# An antibody Fv against an ADF-H domain

The target was an ADF-H domain-containing protein from Pyronemataceae.

Target sequence: MSSSGVTLPLSQEALEALSLMRAGGFVNLVQLAINMEKETIELAGASTSAIRDFTHVIADDSPRFSFFVFKRELPDVPVFIYTCPPDSKIKEKMLYASCRASVVAQVEQECGLRISRKLEATNPEEIGEAQLIEELHPKKIEKVSFARPKRPGRR

Starting Fv, with heavy chain (HC) and light chain (LC) each numbered sequentially: VH: QVQLQQPGAELVKPGASVKLSCKASGYTSTVYFNNWVKQRPGQGLEWIGNILPKTGNTNYNERFKSKATLTVDTSSSTAYMQLSSLTSDDSAVYYCARLPLSDFYLDYWGQGTLVTVSA VL: EIVMTQAAPSVPVTPGESVSISCRSSKSLLYSEEYNLLYWFLQRPGQSPQLLIYRASNRFSGVPDRFSGSGSGTAFTLRISRVEAEDVGVYYCLQMDELPFTFGAGTKLELK

The predicted pose of the binder on its target:
Amino acid sequence: MSSSGVTLPLSQEALEALSLMRAGGFVNLVQLAINMEKETIELAGASTSAIRDFTHVIADDSPRFSFFVFKRELPDVPVFIYTCPPDSKIKEKMLYASCRASVVAQVEQECGLRISRKLEATNPEEIGEAQLIEELHPKKIEKVSFARPKRPGRR
Amino acid sequence: QVQLQQPGAELVKPGASVKLSCKASGYTSTVYFNNWVKQRPGQGLEWIGNILPKTGNTNYNERFKSKATLTVDTSSSTAYMQLSSLTSDDSAVYYCARLPLSDFYLDYWGQGTLVTVSA
Amino acid sequence: EIVMTQAAPSVPVTPGESVSISCRSSKSLLYSEEYNLLYWFLQRPGQSPQLLIYRASNRFSGVPDRFSGSGSGTAFTLRISRVEAEDVGVYYCLQMDELPFTFGAGTKLELK
């Protein structure tokens, strides 16, 4: 069970980058980080990135809340990615874990993104493009799955 | 008043490198991408890439990825573009322009730096 | 990469006439069913480009209301009513929907 929910405000720049991701074309990855002193969720990155480049773009030494839009041939598919490296400071791990649900709720409410999938990882290398494509096209999986029950994470 | 200051001209030899500057002033507290655009004499505009000074993220046009390197010095509010291994094809005017996140348009442009690569 | 086509390399005009400049993209610039990420610039002789129209139809601050933009998806038009001598220059369209950002080749507005 994660810690009790904590709500920290998104900075104006974070809101602008997330709104740009919804409205604009080229930004498909927005990274957010908690400013421990100000107790705010701030913009840590805004870029056009392929999944194979996440190891170079998403921080591997501290936690991040990342929002990614997968823009291949289908309607835009916003994905939430929480990365929490094992060597992160304890206070960071606890605060990120407690904010996780509220940051998604705020982004959906204030920026108009509808998050289709939530992923968690210890590092960016765990996020594979082929696996993400498979999970983001449940229509093909669900046609097969209507013959058998499907559960998240069984594969 | 928002200004992007660029040097007027640079004369360089083939094979050398040049580092072009774009100094920002008059900005309020906004977050923006700094963009670079090439224009050969009598020709159109070509986007090279951009950098987000707040975070250091860069985006490159693949055609320029081996030619251009974008950096920023936040203490002086100056963006830089280094062009390497210069040839006559690199002779052009190079503009910087800003792209604020909030409004998402290229609202202010520098006056451009004319780079001349002479044999 | 998205190809931007301005079919007319130049358009001659008499002062006081109205003119339209066309731009087409190889891919729809309509994002999220709300936004066309298409921009118009004027480059006067010896000057840097200046923004006229953003997101297809919005006039940038300080741009005279004789300039207007229209269109959606893949086809866009810049209209200049009652052309003045100061409108001479090259007009470029730009897409910022996906990287690399790409410009049209430009349309030169010339006085007769």
């Amino acid at each position: 069970m994660s810690s009790s929910g904590v709500t920290l405000p998104l900075s104006q720049e974070a809101l602008e980058a997330l709104s740009l991701m919804r409205a604009g074309g080229f930004v498909n990855l927005v990274q957010l980080a908690i400013n421990m002193e100000k107790e705010t969720i701030e913009l840590a990155g805004a870029s056009t990135s392929a999944i194979r480049d996440f190891t170079h773009v998403i921080a591997d030494d501290s936690p991040r809340f990342s929002f990614f839009v997968f823009k291949r041939e289908l309607p835009d598919v916003p994905v939430f990615i929480y990365t929490c490296p094992p060597d992160s400071k304890i206070k960071e791990k606890m605060l990120y874990a407690s904010c996780r649900a509220s940051v998604v709720a705020q982004v959906e409410q204030e920026c108009g993104l509808r998050i289709s999938r939530k992923l968690e990882a210890t590092n960016p290398e765990e996020i594979g493009e082929a696996q993400l494509i498979e999970e983001l096209h449940p229509k093909k999986i669900e046609k097969v799955s209507f013959a058998r029950p499907k559960r998240p994470g069984r594969r | 008043q928002v200004q992007l200051q660029q040097p007027g001209a640079e004369l360089v030899k083939p094979g050398a490198s040049v580092k072009l500057s774009c100094k920002a002033s008059g900005y309020t507290s906004t977050v923006y991408f700094n963009n670079w655009v090439k224009q050969r004499p009598g020709q159109g505009l070509e986007w090279i890439g951009n950098i987000l000074p707040k975070t250091g993220n860069t985006n490159y046009n693949e055609r320029f990825k081996s030619k251009a390197t974008l950096t920023v010095d936040t203490s002086s509010s100056t963006a830089y573009m280094q062009l390497s291994s210069l040839t006559s094809d690199d002779s052009a005017v190079y503009y910087c322009a800003r792209l604020p996140l909030s409004d998402f348009y290229l609202d202010y442009w520098g006056q451009g730096t004319l780079v001349t690569v002479s044999a | 990469e998205i190809v931007m086509t301005q079919a007319a390399p130049s358009v001659p005009v008499t002062p006081g006439e109205s003119v339209s400049i066309s731009c087409r993209s190889s891919k729809s610039l309509l994002y999220s069913e709300e936004y066309n990420l298409l921009y118009w610039f004027l480059q006067r002789p010896g000057q840097s480009p200046q923004l006229l129209i953003y997101r297809a139809s919005n006039r940038f601050s300080g741009v005279p209301d004789r300039f207007s933009g229209s269109g959606s998806g893949t086809a866009f038009t810049l209209r200049i009513s009652r052309v003045e001598a100061e409108d001479v220059g090259v007009y470029y369209c730009l897409q910022m929907d996906e990287l690399p950002f790409t410009f049209g080749a430009g349309t030169k507005l010339e006085l007769k």

All structures and binding effects here are computational predictions, and none was measured experimentally.

## The CDRs facing the target helix

The first mutant combined HC L101W, LC M96Q and LC E98F, and its predicted binding deteriorated sharply. HC L101, in CDR-H3, had rested against target helix residues A17 and L20, whereas LC M96 only grazed target G25 and F26 and LC E98 had no stable contact. The mutant could not be placed reliably. Tryptophan may have been too bulky for the helix surface, but no single edit could be blamed. The starting design was retained.

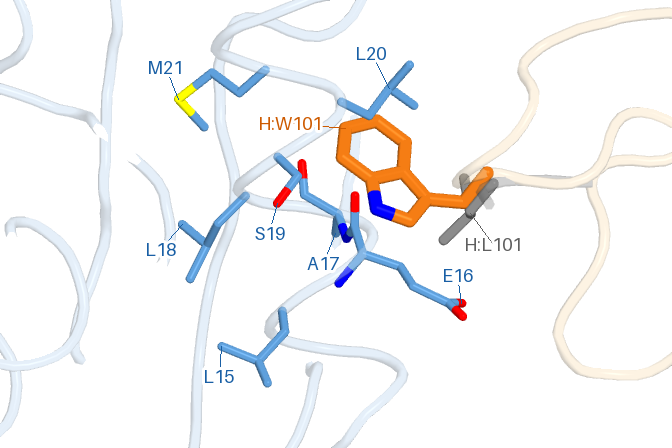
HC L101W is overlaid on the earlier pose near target A17 and L20, with the old side chain gray, the new one orange and target residues blue. Each close-up shows one of several predicted models, with close polar atoms joined by dashes; some don't hold up in repeat predictions, and the text doesn't count them.

After HC V31A, predicted binding improved, and this mutant became the best design so far. In CDR-H1, alanine met target E13 as valine had. Elsewhere, LC Y31 gained a hydrogen bond to the target G24 backbone, while HC N57 lost touch with target S47. The smaller side chain may have let the Fv settle slightly differently.

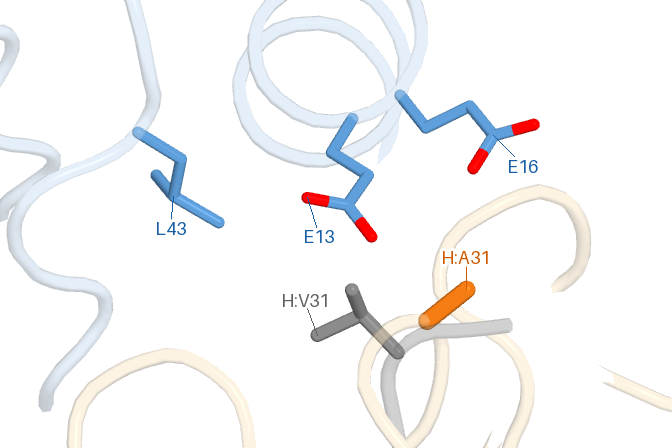
HC V31A is shown with target E13, E16 and L43.

The predicted effect of HC T30L was neutral, so it was not kept. Threonine had made no lasting contact, and leucine merely brushed target E13, although LC L99 picked up target T48. Extra hydrophobic bulk at this margin apparently offered little.

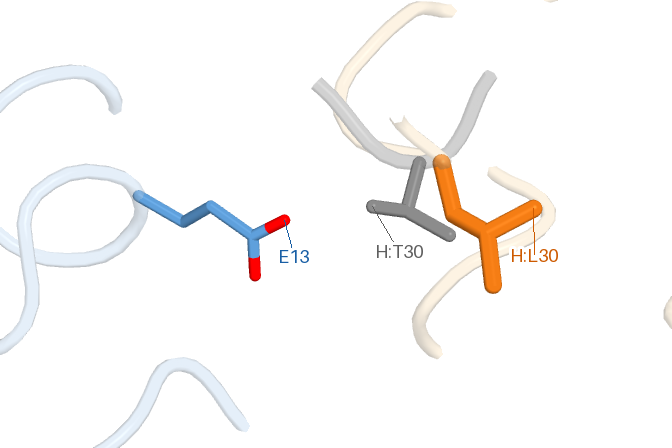
HC T30L is shown with target E13.

## Around target F26 and E16

For HC F33D with LC S28D and LC S32F, the prediction was much weaker binding, and the edits were dropped. HC F33 had lain against target F26 and V27; LC S28 had no regular partner, and LC S32 only skimmed target D76. No dependable pose emerged. A carboxylate would suit the nonpolar F26 patch poorly, though the LC edits could also have contributed.

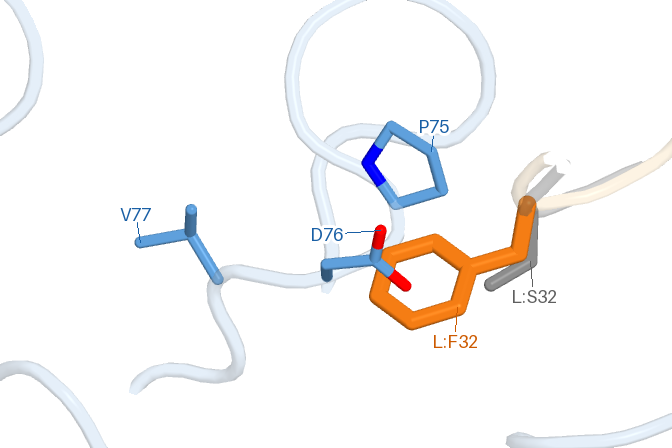
LC S32F is overlaid on the earlier pose beside target P75, D76 and V77.

The HC S102T mutant was predicted to bind far less strongly and was set aside. Both serine and threonine lay against E16 on the target helix, so the contacts did not explain the loss. Threonine keeps the hydroxyl but adds a branch near the backbone, which CDR-H3 may have accommodated badly.

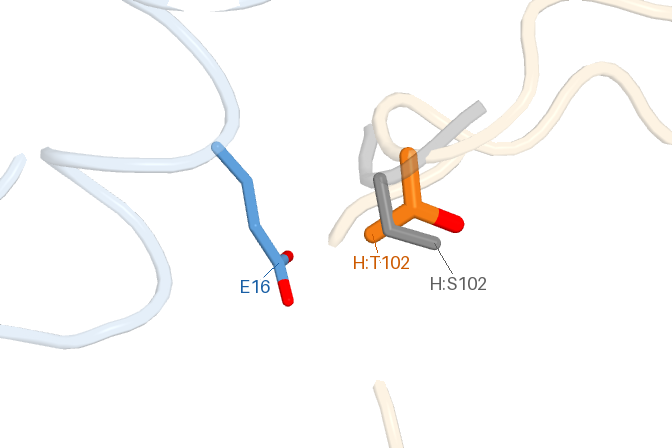
HC S102T is shown with target E16.

With HC F33L alone, predicted binding fell steeply, and phenylalanine stayed. The ring's contacts with target F26 and V27 gave way to a complex with no trustworthy placement. Since leucine is also hydrophobic, the site probably required the size or flat aromatic face of phenylalanine as well.

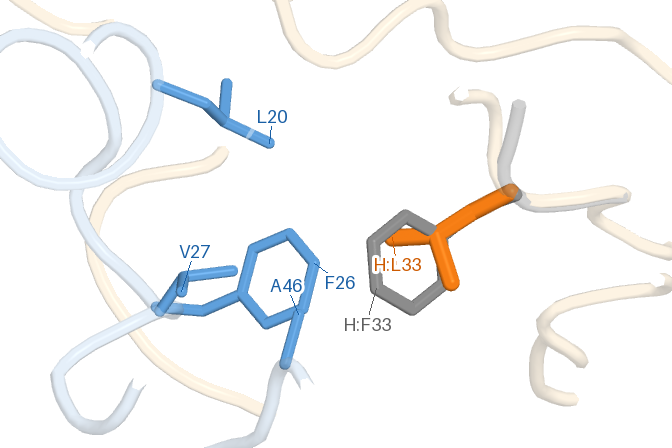
HC F33L is overlaid on the earlier pose among target L20, F26, V27 and A46.

## The target's A23–F26 turn and its flanks

Modelled binding improved after LC L37H, LC D97A and LC L99A, and all three were carried forward. In CDR-L1, leucine had only skirted the target turn; histidine hydrogen-bonded to the A23 backbone and lay against G24 and G25. Glycines leave the main chain accessible, which plausibly suited a polar ring.

In CDR-L3, LC D97A gave up a backbone hydrogen bond to target K71, and LC L99A loosened the contact with target F26. HC N59 now reached F26, while LC Y31 lost its bonds to the target M21 and G24 backbones. The gain could be assigned only to the combination.

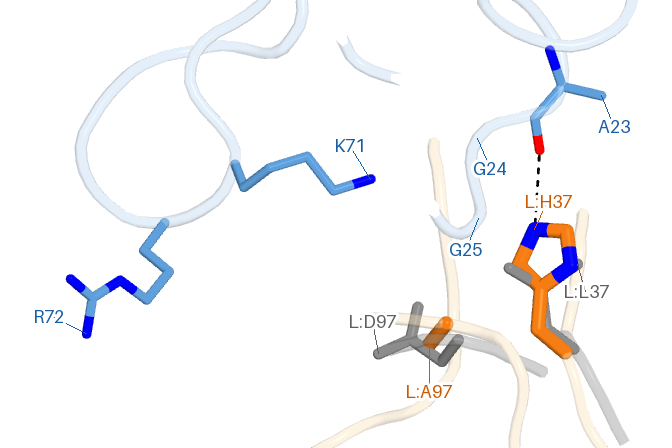
LC L37H and LC D97A are shown with target A23, G24, G25, K71 and R72.

The computed effect of HC L52F, HC L99R and HC S102R together was severely detrimental, and none was kept. HC L52 had been in light contact with target L43 and A46, HC L99 likewise with target F26, and HC S102 had sat against target E16. The mutant had no credible pose. Arginine might have paired with E16, but the larger side chains probably crowded the interface or put charge beside nonpolar F26.

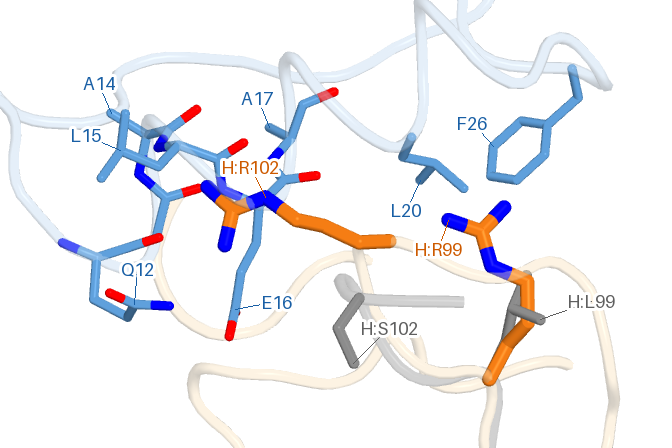
HC S102R and HC L99R are overlaid on the earlier pose near target E16, L20 and F26.

Pairing HC N57R with LC Y31F gave much weaker predicted binding than the best design so far, which stood. In CDR-H2, asparagine had touched target G45 and A46 and hydrogen-bonded to the A46 backbone. Arginine bonded instead to the backbone of target V57, outside the usual site. Phenylalanine at LC 31 met target G24 and G25 but lost tyrosine's contacts with A23 and D76. Leaving the target strand was a plausible cost, though neither edit was isolated.

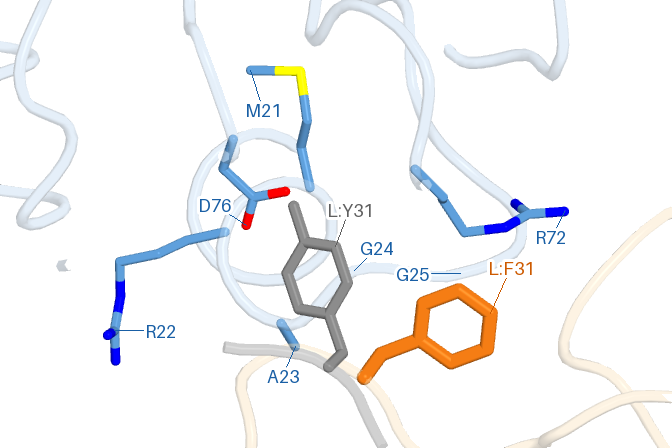
LC Y31F is shown with the target's M21–G25 segment, R72 and D76.

The mutant with LC S32N and LC H37T was expected to bind less strongly and was discarded. Asparagine exchanged a faint contact with target D76 for a hydrogen bond to the target R22 backbone. Threonine, however, lost histidine's bond to target A23 and only grazed the turn. It was probably too short, and the new bond apparently did not compensate.

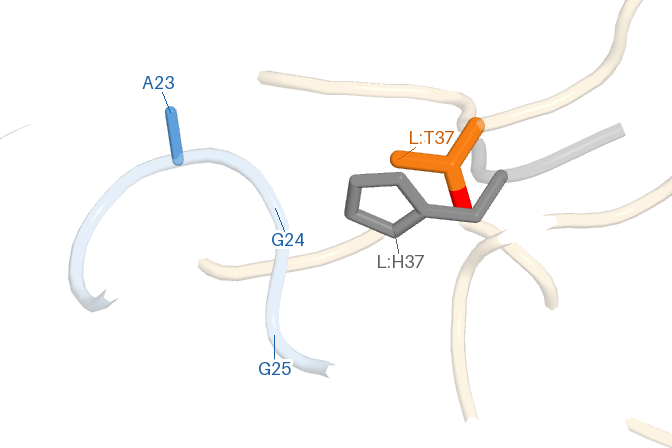
LC H37T is shown with target A23, G24 and G25.

## Helix, strand and turn

For HC K54L, the models indicated improved binding, making this the best design so far. The CDR-H2 lysine had lain against target E13 without a salt bridge. Leucine kept that contact and added L43 on the target strand. A branched hydrocarbon could plausibly cover both L43 and the nonpolar stem of the glutamate.

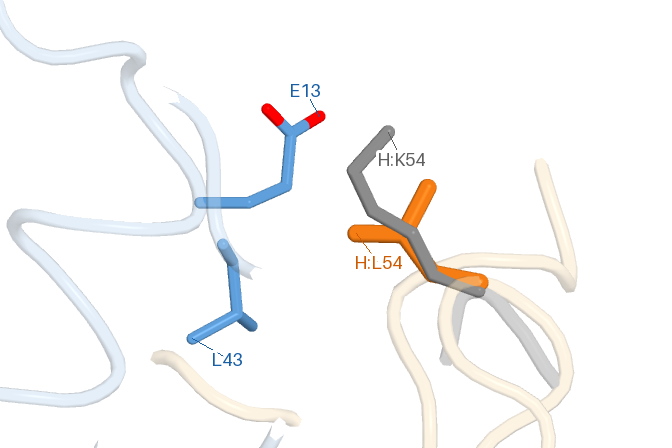
HC K54L is shown with target E13 and L43.

Predicted binding was essentially unchanged after LC S28D, LC L29N and LC H37Y, which were not adopted. LC positions 28 and 29 stayed clear of the target. Tyrosine reproduced histidine's bond to the target A23 backbone and its contacts with G24 and G25, suggesting that either polar ring could serve. LC A97 gained a main-chain bond with target F26, while CDR-H3 lost contacts with target E13, G25 and F26.

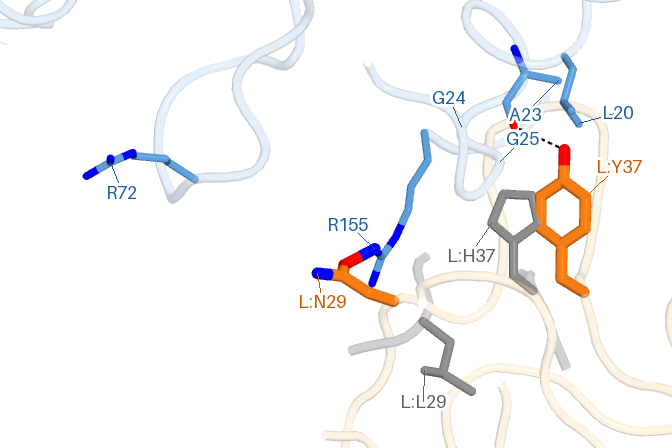
LC H37Y and LC L29N are shown with target residues including A23, G24 and G25.

The effect of HC L101P on modelled binding was strongly unfavorable, so leucine remained. It had spanned target E13, E16 and A17, whereas proline reached only E16, and neighboring HC S102 lost its own contact there. New contacts from HC F33 to target L20 and HC N57 to target A46 did not make up the difference. Proline probably covered too little helix and constrained the loop.

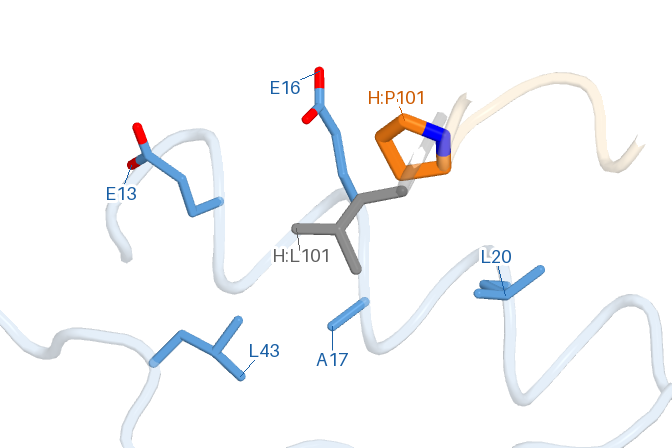
HC L101P is shown with target E13, E16, A17, L20 and L43.

HC T55R was predicted to weaken binding greatly and was not retained. Threonine had fitted along target strand residues L43, A44 and G45. Arginine kept only A44 and brought its positive charge close to target R64. Contacts with target E13, F26 and T48 also disappeared elsewhere. Repulsion and poorer fit were both likely causes.

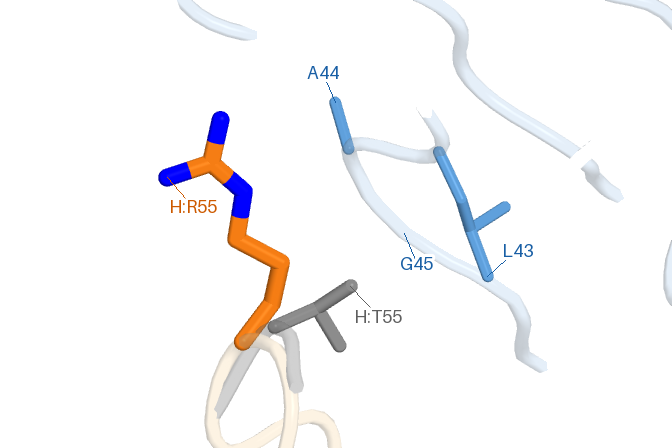
HC T55R is shown with target L43, A44 and G45.

## The strand edge and the LC rim

The mutant carrying HC N57S and LC M96Q bound more strongly in the prediction and became the best design so far. Serine preserved the hydrogen bond to the target A46 backbone with a shorter side chain. Glutamine lost the main-chain bond that LC M96 had by then formed with target F26, but LC H37 gained one to the target G24 backbone. A closer fit at the turn may have helped, though the two edits could not be separated.

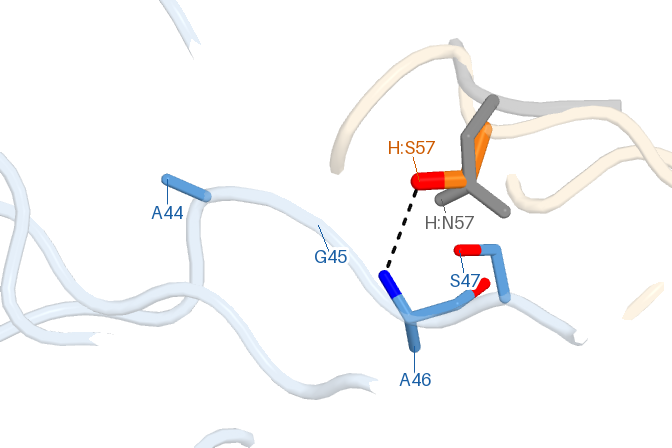
HC N57S is shown with target A44, G45, A46 and S47.

With LC Y31Q and LC Q96N, predicted binding held steady, and neither edit was taken up. Tyrosine had touched target A23, G24 and D76 and hydrogen-bonded to D76; glutamine retained only G24. Asparagine at LC 96 restored the main-chain bond with target F26. The changes may have offset each other, or both may have mattered little.

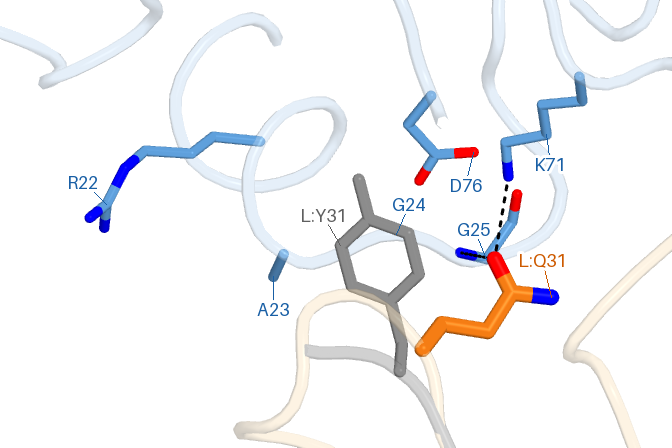
LC Y31Q is shown with the target's R22–G25 segment, K71 and D76.

After HC A31Q, HC S102P and LC Y35D, computed binding was greatly reduced, and the edits were rejected. The Fv adopted a different pose. HC 31 moved from the fringe of target E13 to G5, HC 102 left target E16 for E39 and L95, and LC 35 lost target A23. Proline may have distorted CDR-H3, but the rearrangement obscured each edit's role.

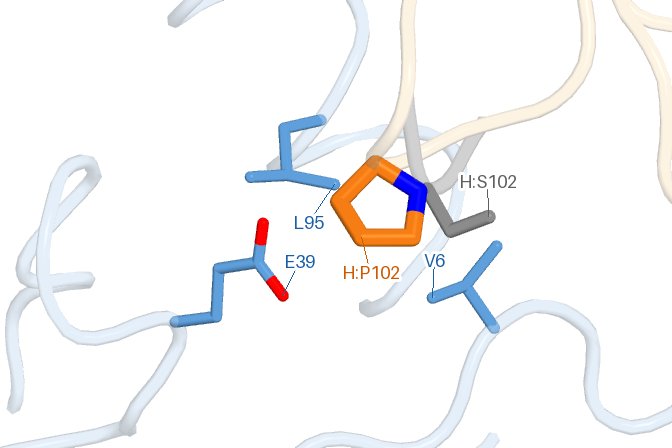
HC S102P is shown with the old binder laid onto the new pose, near target V6, E39 and L95.

## What the target favors

The best design overall carried HC V31A, K54L and N57S with LC L37H, M96Q, D97A and L99A. Its interface was modelled with confidence, and its predicted binding was far better than at the start.

Final sequences: VH: QVQLQQPGAELVKPGASVKLSCKASGYTSTAYFNNWVKQRPGQGLEWIGNILPLTGSTNYNERFKSKATLTVDTSSSTAYMQLSSLTSDDSAVYYCARLPLSDFYLDYWGQGTLVTVSA VL: EIVMTQAAPSVPVTPGESVSISCRSSKSLLYSEEYNHLYWFLQRPGQSPQLLIYRASNRFSGVPDRFSGSGSGTAFTLRISRVEAEDVGVYYCLQQAEAPFTFGAGTKLELK

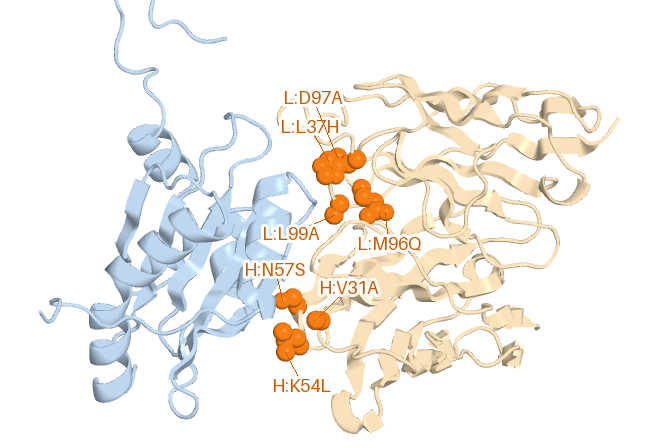
The final complex is shown with the target pale blue, the binder pale orange and side chains that differ from the start as orange spheres.

The predictions favored nonpolar cover for target F26, supplied by HC F33, HC L99 and LC F101, with the ring at HC 33 especially important. Along the target helix, they favored leucine at HC 101, serine at HC 102 and a small alanine at HC 31, while HC F104 covered target L20 and A23. Leucine at HC 54 linked target E13 to L43.

Exposed target backbone was best served by polar groups of suitable reach: compact HC T55 and S57 along the strand, HC N59 at target T48, and histidine or tyrosine at LC 37 against the glycine-rich turn.

The models argued against arginine at HC 55, proline at HC 101, and even the conservative HC F33L and HC S102T. Large or charged additions to CDR-H3 and arginine at HC 57 also looked unfavorable, although that evidence came only from combined edits.